# Designing a minibinder against flagellar protein FlgN

Target, FlgN from Oscillospiraceae: MLSEQTVMSALVTERKMYTALTELLETTGELSEALSRQDQVSFQLYLGMRQDMLNQLAECKAILKKQCAELPEKEGNALRGVLSGETPEDDGVQRLADQVRRNRELWQKAVLADRLANQRLGGKKSFYAGKRPHT

Starting binder: MFAYPIFLLTGSTVGMYLPLFERIAADGDDDDDEILEQIIQRLEAIFEVLEDEKEDGDDDDDDELEERIEEVRELIDRVEEARRRR

The two are predicted to dock like this:
């Protein structure tokens, strides 16, 4: 049984993750567009912004891990379950579970966008394409 | 907790810095020294993030995470070498 304070604290962190994930998806799309138009200045800018969002996500994850570790074992395990995507039976944690699910969906989109950006970089063409001494 | 390995996207970002560095290093502009220093600082920050995730990660991810860390170290060395030759 998780306290309202614990659930709200985790929800605030998950909402920060939502913002970072949204920006990660947007910046990955922007750097992919910069590749298409061979815009090195924008590419460098968006690449740095993308890593800034990934660093923020890592920080939020660390905060959640610490929160779980500081709780008594039973409560900590319950919180880990909800944060890992388990469906809670308690309506008191449903907002948190919903936010976790939304963040999971955004993460999956970010992974796909990353794959597309890498395909453009290393596959059919690259804005770094130029003369090579040989194959 | 996230079950998702953030380090995969961090590693992908490192891979994208490689072609950026190669373009700048080939250019030879005097302003490139400051840009290369910025790239080094970014890569060093990434190295720290990956080392932190290694300490927290599961055994199944350790080999891939170590590979990403080695790639970052190698790229840092290459960028520093390029700066020295200027």

All structures and binding outcomes described here come from computer prediction, not from measurement.

## Helix 1 and its surroundings

The starting binder is the first parent sequence, kept until a variant outperforms it. Its loop residue Phe2 grazes target Lys61, while Leu9 in helix 1 lies against target Leu54, Trp107 and Asp114, with a backbone hydrogen bond to Arg50. What do p.Phe2Tyr and p.Leu9Ile do together?

Prediction: The variant underperforms in silico. Tyr2 meets target Lys61 and Leu64, and Ile9 adds Leu24, Ala110 and Val111, but binder Ile6 leaves target Leu54 and Trp107. Neither mutation can be blamed individually.

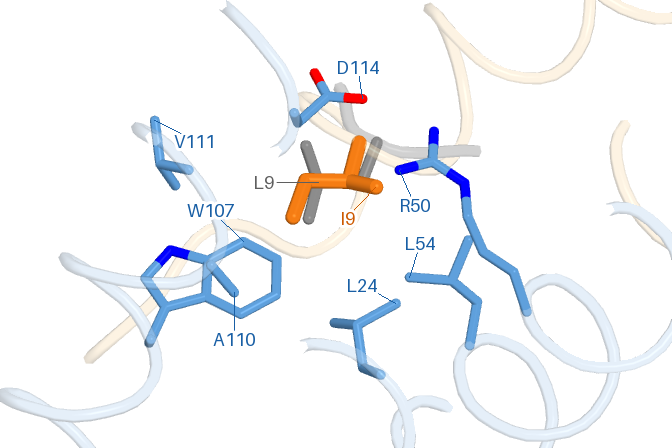
Close-up of p.Leu9Ile near target Leu54 and Trp107, with the old side chain gray, the new one orange and target residues blue. Here and below, any dashes link polar atoms that lie close in one sampled model; a bond that most other predictions lack is treated as absent in the text.

Farther along helix 1, binder Leu20 rests on target Gln40, Phe43 and Gln44. How does p.Leu20Met fare?

Prediction: Predicted binding is weaker. Met20 keeps only Gln44, suggesting that leucine's branched tip covers this patch better.

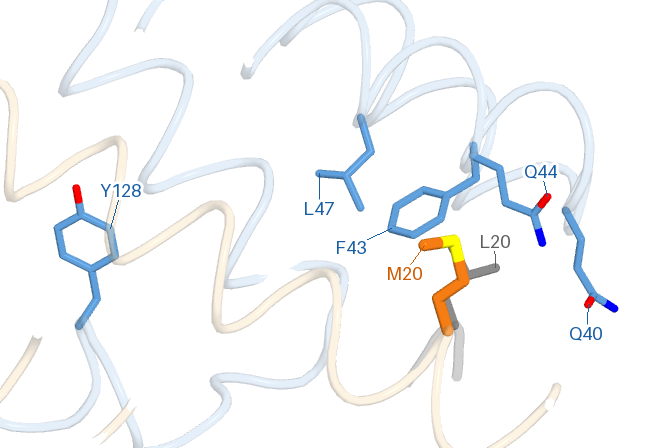
The site of p.Leu20Met, with target Gln40, Phe43 and Gln44.

Binder Ile35, in helix 2, brushes target Gln44. Does introducing a charge with p.Ile35Asp matter?

Prediction: The variant performs about as well in silico. Asp35 finds no lasting partner and the binder shifts, but the original contact was probably too marginal to miss.

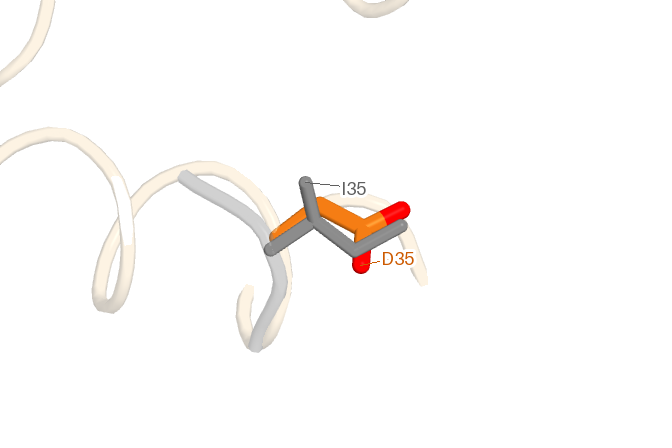
The p.Ile35Asp site, with the old binder overlaid on the new pose and no target residue near enough to draw.

What happens when p.Leu9Phe puts an aromatic ring where the binder's leucine meets target Leu54, Trp107 and Asp114?

Prediction: This is a poorer predicted binder. Phe9 also reaches target Leu24, Ala110 and Val111, yet the binder moves, its Ile6 loses Leu54 and Trp107, and its Ser12 loses a hydrogen bond to target Asn118. A rigid ring may fit only at its neighbours' expense.

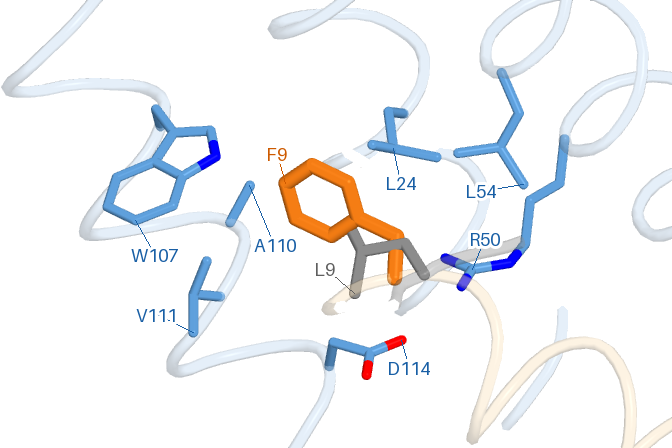
The p.Leu9Phe mutation among target Leu24, Leu54, Trp107 and Val111.

How does the smaller, polar ring of p.Leu9His compare with that leucine against target Leu54 and Trp107?

Prediction: It underperforms in silico. His9 hydrogen-bonds to target Trp107 but gives up Leu54 and Asp114, and the binder is again displaced. The new bond probably cannot repay the disturbed hydrophobic packing.

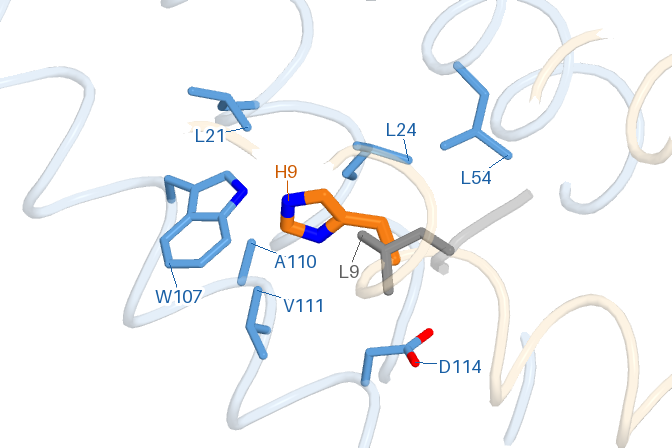
Close-up of p.Leu9His with target Leu24, Leu54 and Trp107.

Binder Tyr17, in helix 1, leans on target Leu47. What follows from shortening it with p.Tyr17Thr?

Prediction: Predicted binding weakens. Thr17 hardly reaches Leu47, and in the shifted complex binder Arg42 loses its salt bridge to target Asp52. Threonine is probably too short to cover this hydrophobic spot.

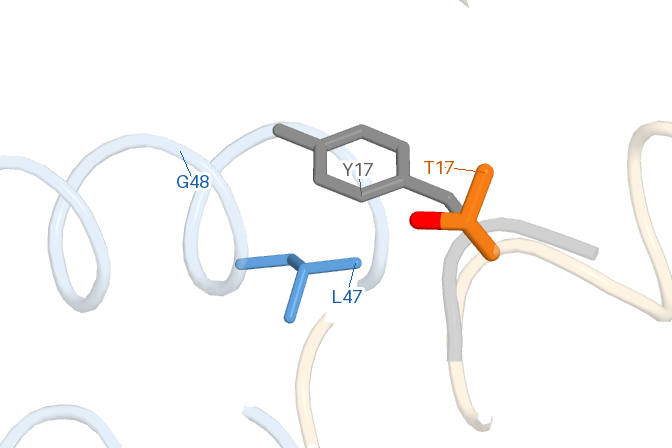
The p.Tyr17Thr mutation beside target Leu47 and Gly48.

Binder Gly15, also in helix 1, has no persistent contact with the target. What does adding a side chain through p.Gly15Thr do?

Prediction: Predicted binding is essentially unchanged. Thr15 does not engage the target either, which likely explains the indifference.

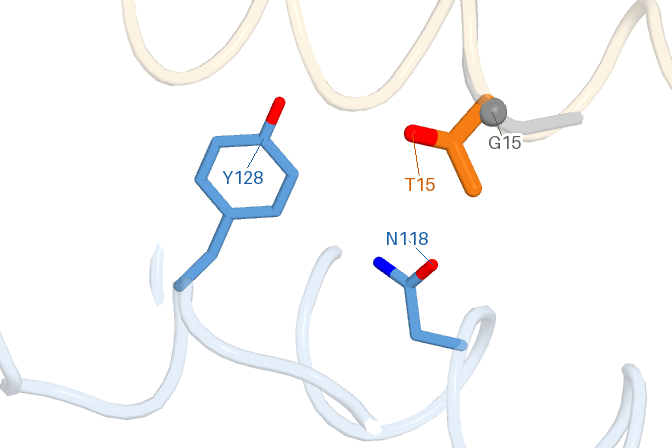
The site of p.Gly15Thr, with target Asn118 and Tyr128.

## The N-terminal loop and the helices beside it

The parent sequence is still the starting binder. Its loop residue Tyr4 lies on target Arg104 and Trp107, hydrogen-bonding to Arg104 and, through its backbone, to Lys61. Its Thr10, in helix 1, touches target Gln51. What comes of p.Tyr4His with p.Thr10Leu?

Prediction: The variant roughly matches the parent in silico. His4 disengages, while Leu10 settles on target Leu54. Hydrophobic packing might offset the lost polar contacts, but the two effects cannot be separated.

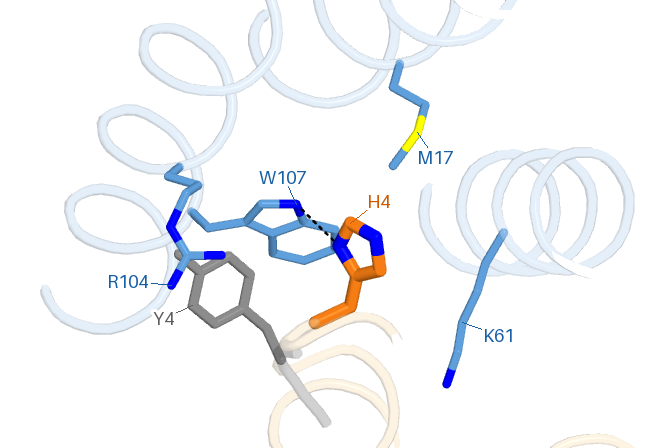
Close-up of p.Tyr4His with target Lys61, Arg104 and Trp107.

In helix 2, binder Gln38 skims target Gln44 and binder Glu53 skims target Ala58. How do p.Gln38Asn and p.Glu53Met affect binding?

Prediction: The pair makes little predicted difference. Asn38 loses touch and Met53 remains marginal, so both positions appear peripheral.

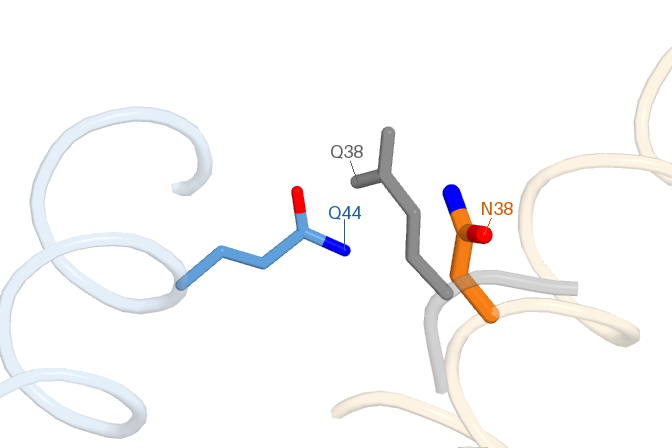
The p.Gln38Asn mutation near target Gln44.

Binder Phe2 only grazes target Lys61, whereas Leu9 sits against target Leu54, Trp107 and Asp114. What if p.Phe2Asn accompanies p.Leu9Phe?

Prediction: The result is a poorer predicted binder. Asn2 has no stable partner, and the binder shifts much as with Phe9 alone, again pulling its Ile6 off target Leu54 and Trp107. That resemblance points to the ring as the likely cause.

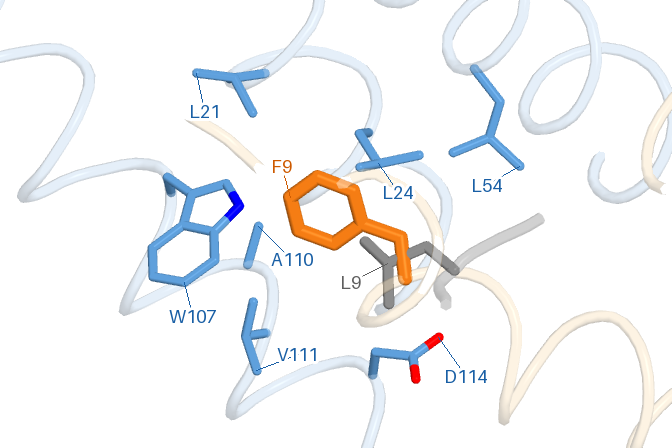
The p.Leu9Phe mutation in this variant, with target Leu24, Leu54 and Trp107.

Binder Arg42, in helix 2, forms a salt bridge with target Asp52 and hydrogen-bonds to the backbone of Gly48. What is the effect of p.Arg42Lys, which keeps the charge?

Prediction: Predicted binding stays about level, although Lys42 retains neither interaction. Exposed polar contacts compete with water, so these may contribute little.

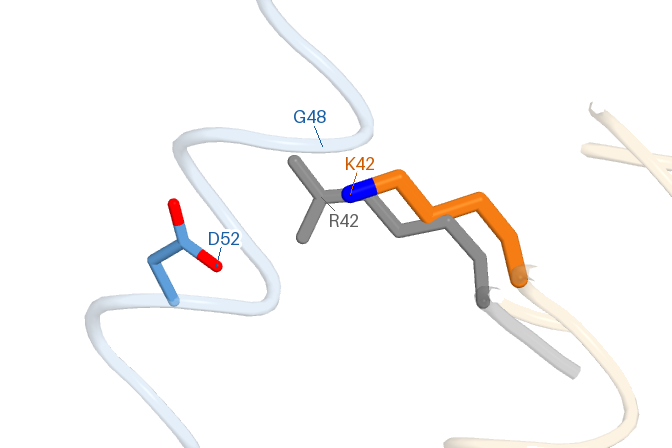
Close-up of p.Arg42Lys with target Gly48 and Asp52.

How does p.Leu9Tyr behave where the binder's leucine packs against target Leu54, Trp107 and Asp114?

Prediction: Predicted binding is far weaker. Tyr9 retains only Leu54 and loses the backbone hydrogen bond to target Arg50. A long, rigid side chain with a polar tip probably cannot be accommodated in this pocket.

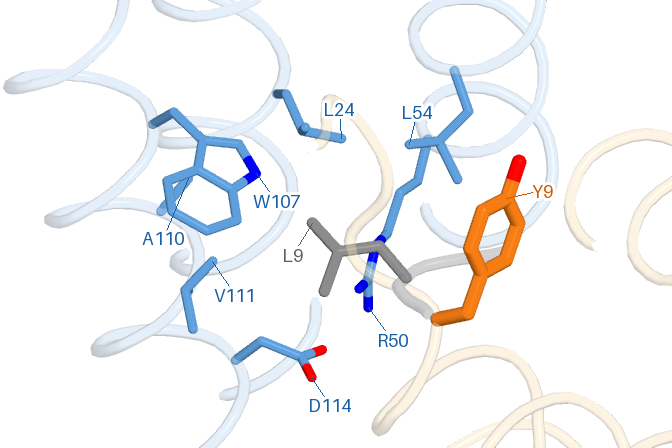
The p.Leu9Tyr mutation with target Arg50, Leu54, Trp107 and Asp114.

Binder Met1 lies on target Leu64 and Lys65, and Ser12 in helix 1 hydrogen-bonds to target Asp114 and Asn118. What do p.Met1Ser and p.Ser12Pro bring?

Prediction: The variant is a comparable predicted binder. Ser1 hydrogen-bonds to target Glu14 and the Leu83 backbone, while Pro12 rests on Arg50 and Asp114. As the binder shifts, its Phe2 finds target Cys68, Arg80 and Ser84, perhaps compensating for what is lost.

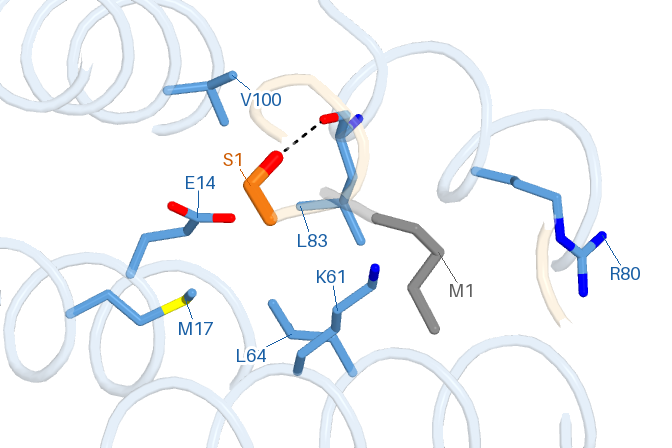
Close-up of p.Met1Ser with target Glu14, Leu64 and Leu83.

Early in helix 1, binder Ile6 nestles among target Leu54, Leu57, Lys61 and Trp107. What does p.Ile6Glu do there?

Prediction: The variant underperforms by a wide margin in silico. Glu6 touches only target Ala58, and the binder moves. Despite the nearby lysine, burying a carboxylate in this largely hydrophobic site is probably too costly.

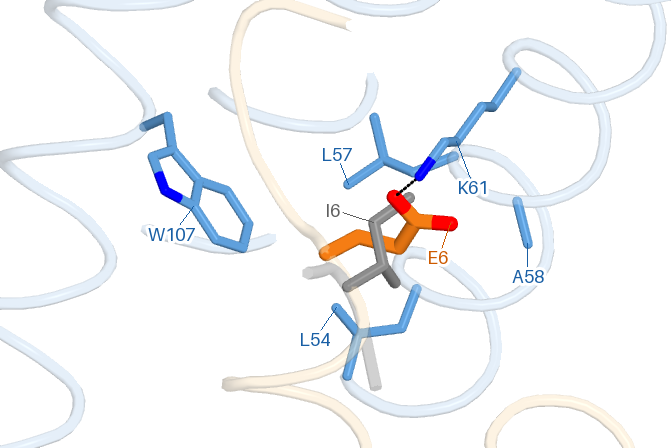
The p.Ile6Glu mutation among target Leu54, Leu57, Ala58, Lys61 and Trp107.

Binder Asp56, in helix 2, makes a glancing contact with target Lys65. How does the hydrophobic replacement p.Asp56Met compare?

Prediction: There is no clear change in predicted binding. Met56 lies along target Lys61, Ala62 and Lys65, but the binder shifts and its Ile6 leaves target Leu54 and Trp107. Gains and losses may cancel.

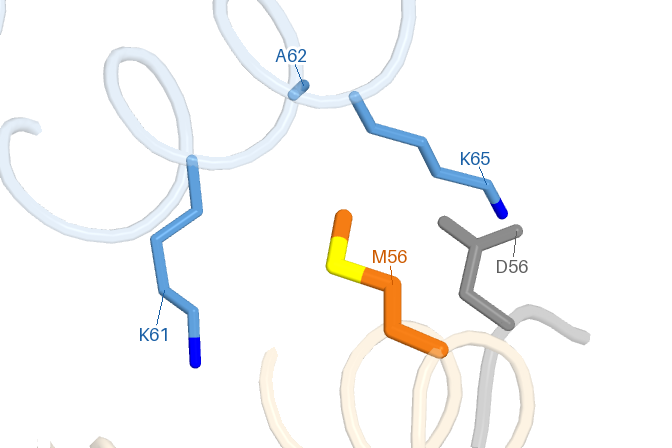
The site of p.Asp56Met, with target Lys61, Ala62 and Lys65.

Binder Tyr4 engages target Lys61, Arg104 and Trp107, while Ala45 in helix 2 has no regular target contact. What results from p.Tyr4His with p.Ala45Asp?

Prediction: The variant outperforms the parent in silico, and both mutations enter the new parent sequence. His4 keeps the backbone bond and the packing but drops the hydrogen bond to target Arg104. Asp45 stays clear of the target, and binder Phe2 gains target Arg80. These contacts do not explain the improvement, and neither mutation is tested alone.

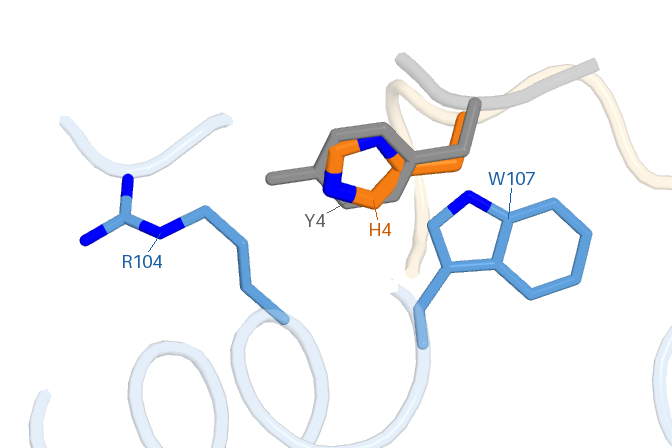
Close-up of p.Tyr4His with target Arg104 and Trp107.

## Along the face of helix 1

In this parent sequence, binder Arg23 only brushes target Gln40. What does the broad ring of p.Arg23Trp change?

Prediction: Predicted binding is weaker. Trp23 spreads over target Leu35, Gln38, Asp39, Gln40 and Phe43, but the binder shifts, and its Met1 and Phe2 lose hydrophobic contacts. Packing at one end of the helix may unseat the loop at the other.

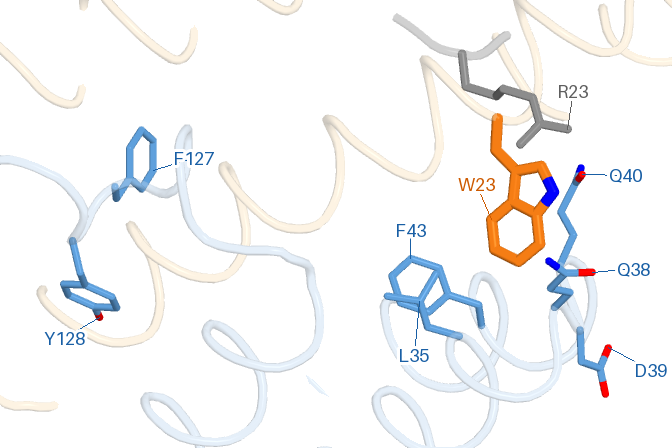
The p.Arg23Trp mutation beside target Leu35, Gln40 and Phe43.

Binder Leu9 now touches target Leu54, Trp107, Ala110, Val111 and Asp114. How does p.Leu9Met fare?

Prediction: This is a better predicted binder, and it becomes the parent sequence. Met9 preserves those contacts and the backbone bond to target Arg50, and adds packing against Leu24 and Arg50. Isoleucine and phenylalanine reach nearly the same residues, so methionine's advantage is probably a flexible, unbranched chain that fills the pocket without disturbing its neighbours.

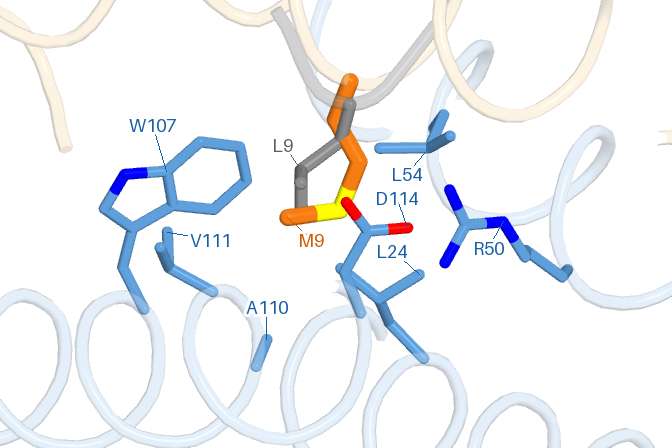
Close-up of p.Leu9Met with target Leu24, Arg50, Leu54 and Trp107.

Binder Met9 occupies the pocket around target Leu24, Leu54 and Trp107, and Tyr17 rests on target Leu47. What happens with p.Met9Phe and p.Tyr17Trp together?

Prediction: The variant is a much poorer predicted binder. Trp17 still meets target Leu47, but Phe9 no longer packs against Arg50, and the shifted binder's Ile6 leaves target Leu54. This fits the earlier behaviour of rings at position 9, though Trp17 may share the blame.

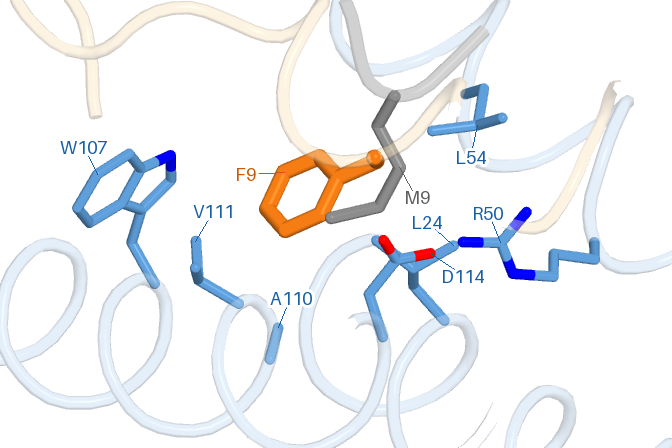
The p.Met9Phe mutation among target Leu24, Arg50, Leu54 and Trp107.

## The interface as a whole

The best design overall carries p.Tyr4His, p.Leu9Met and p.Ala45Asp, and outperforms the starting binder in silico with a confidently modelled interface.

Final binder: MFAHPIFLMTGSTVGMYLPLFERIAADGDDDDDEILEQIIQRLEDIFEVLEDEKEDGDDDDDDELEERIEEVRELIDRVEEARRRR

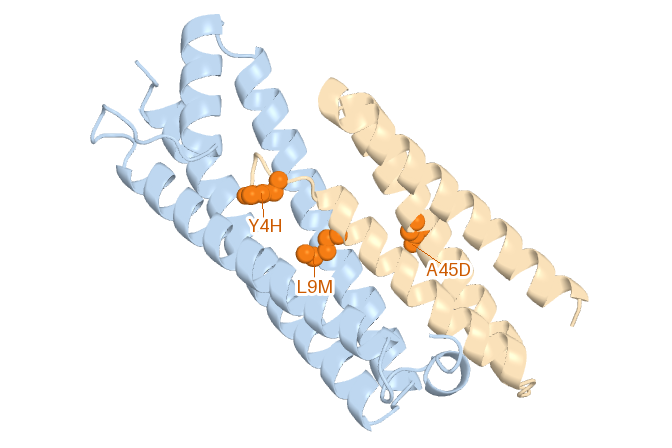
The whole final complex, with the target pale blue, the binder pale orange and side chains that differ from the start as orange spheres.

The predictions favor an interface carried by the binder's first helix. Position 6 suits a hydrophobic side chain such as isoleucine against target Leu54 and Leu57. Position 9 does best with flexible methionine among target Leu24, Leu54 and Trp107. Tyrosine is preferred to threonine at position 17, over target Leu47, and leucine to methionine at position 20, beside target Gln40 and Gln44.

Binder Thr10, Ser12 and Thr13 supply hydrogen bonds, and the N-terminal loop adds packing, although several of these contacts can be traded. The tested positions in helix 2 are largely tolerant.

The predictions argue against an acidic residue at position 6, rings at position 9 and tryptophan at position 23. Above all, they favor side chains that fit without dislodging the rest of the binder, since extra local contacts often accompany weaker predicted binding.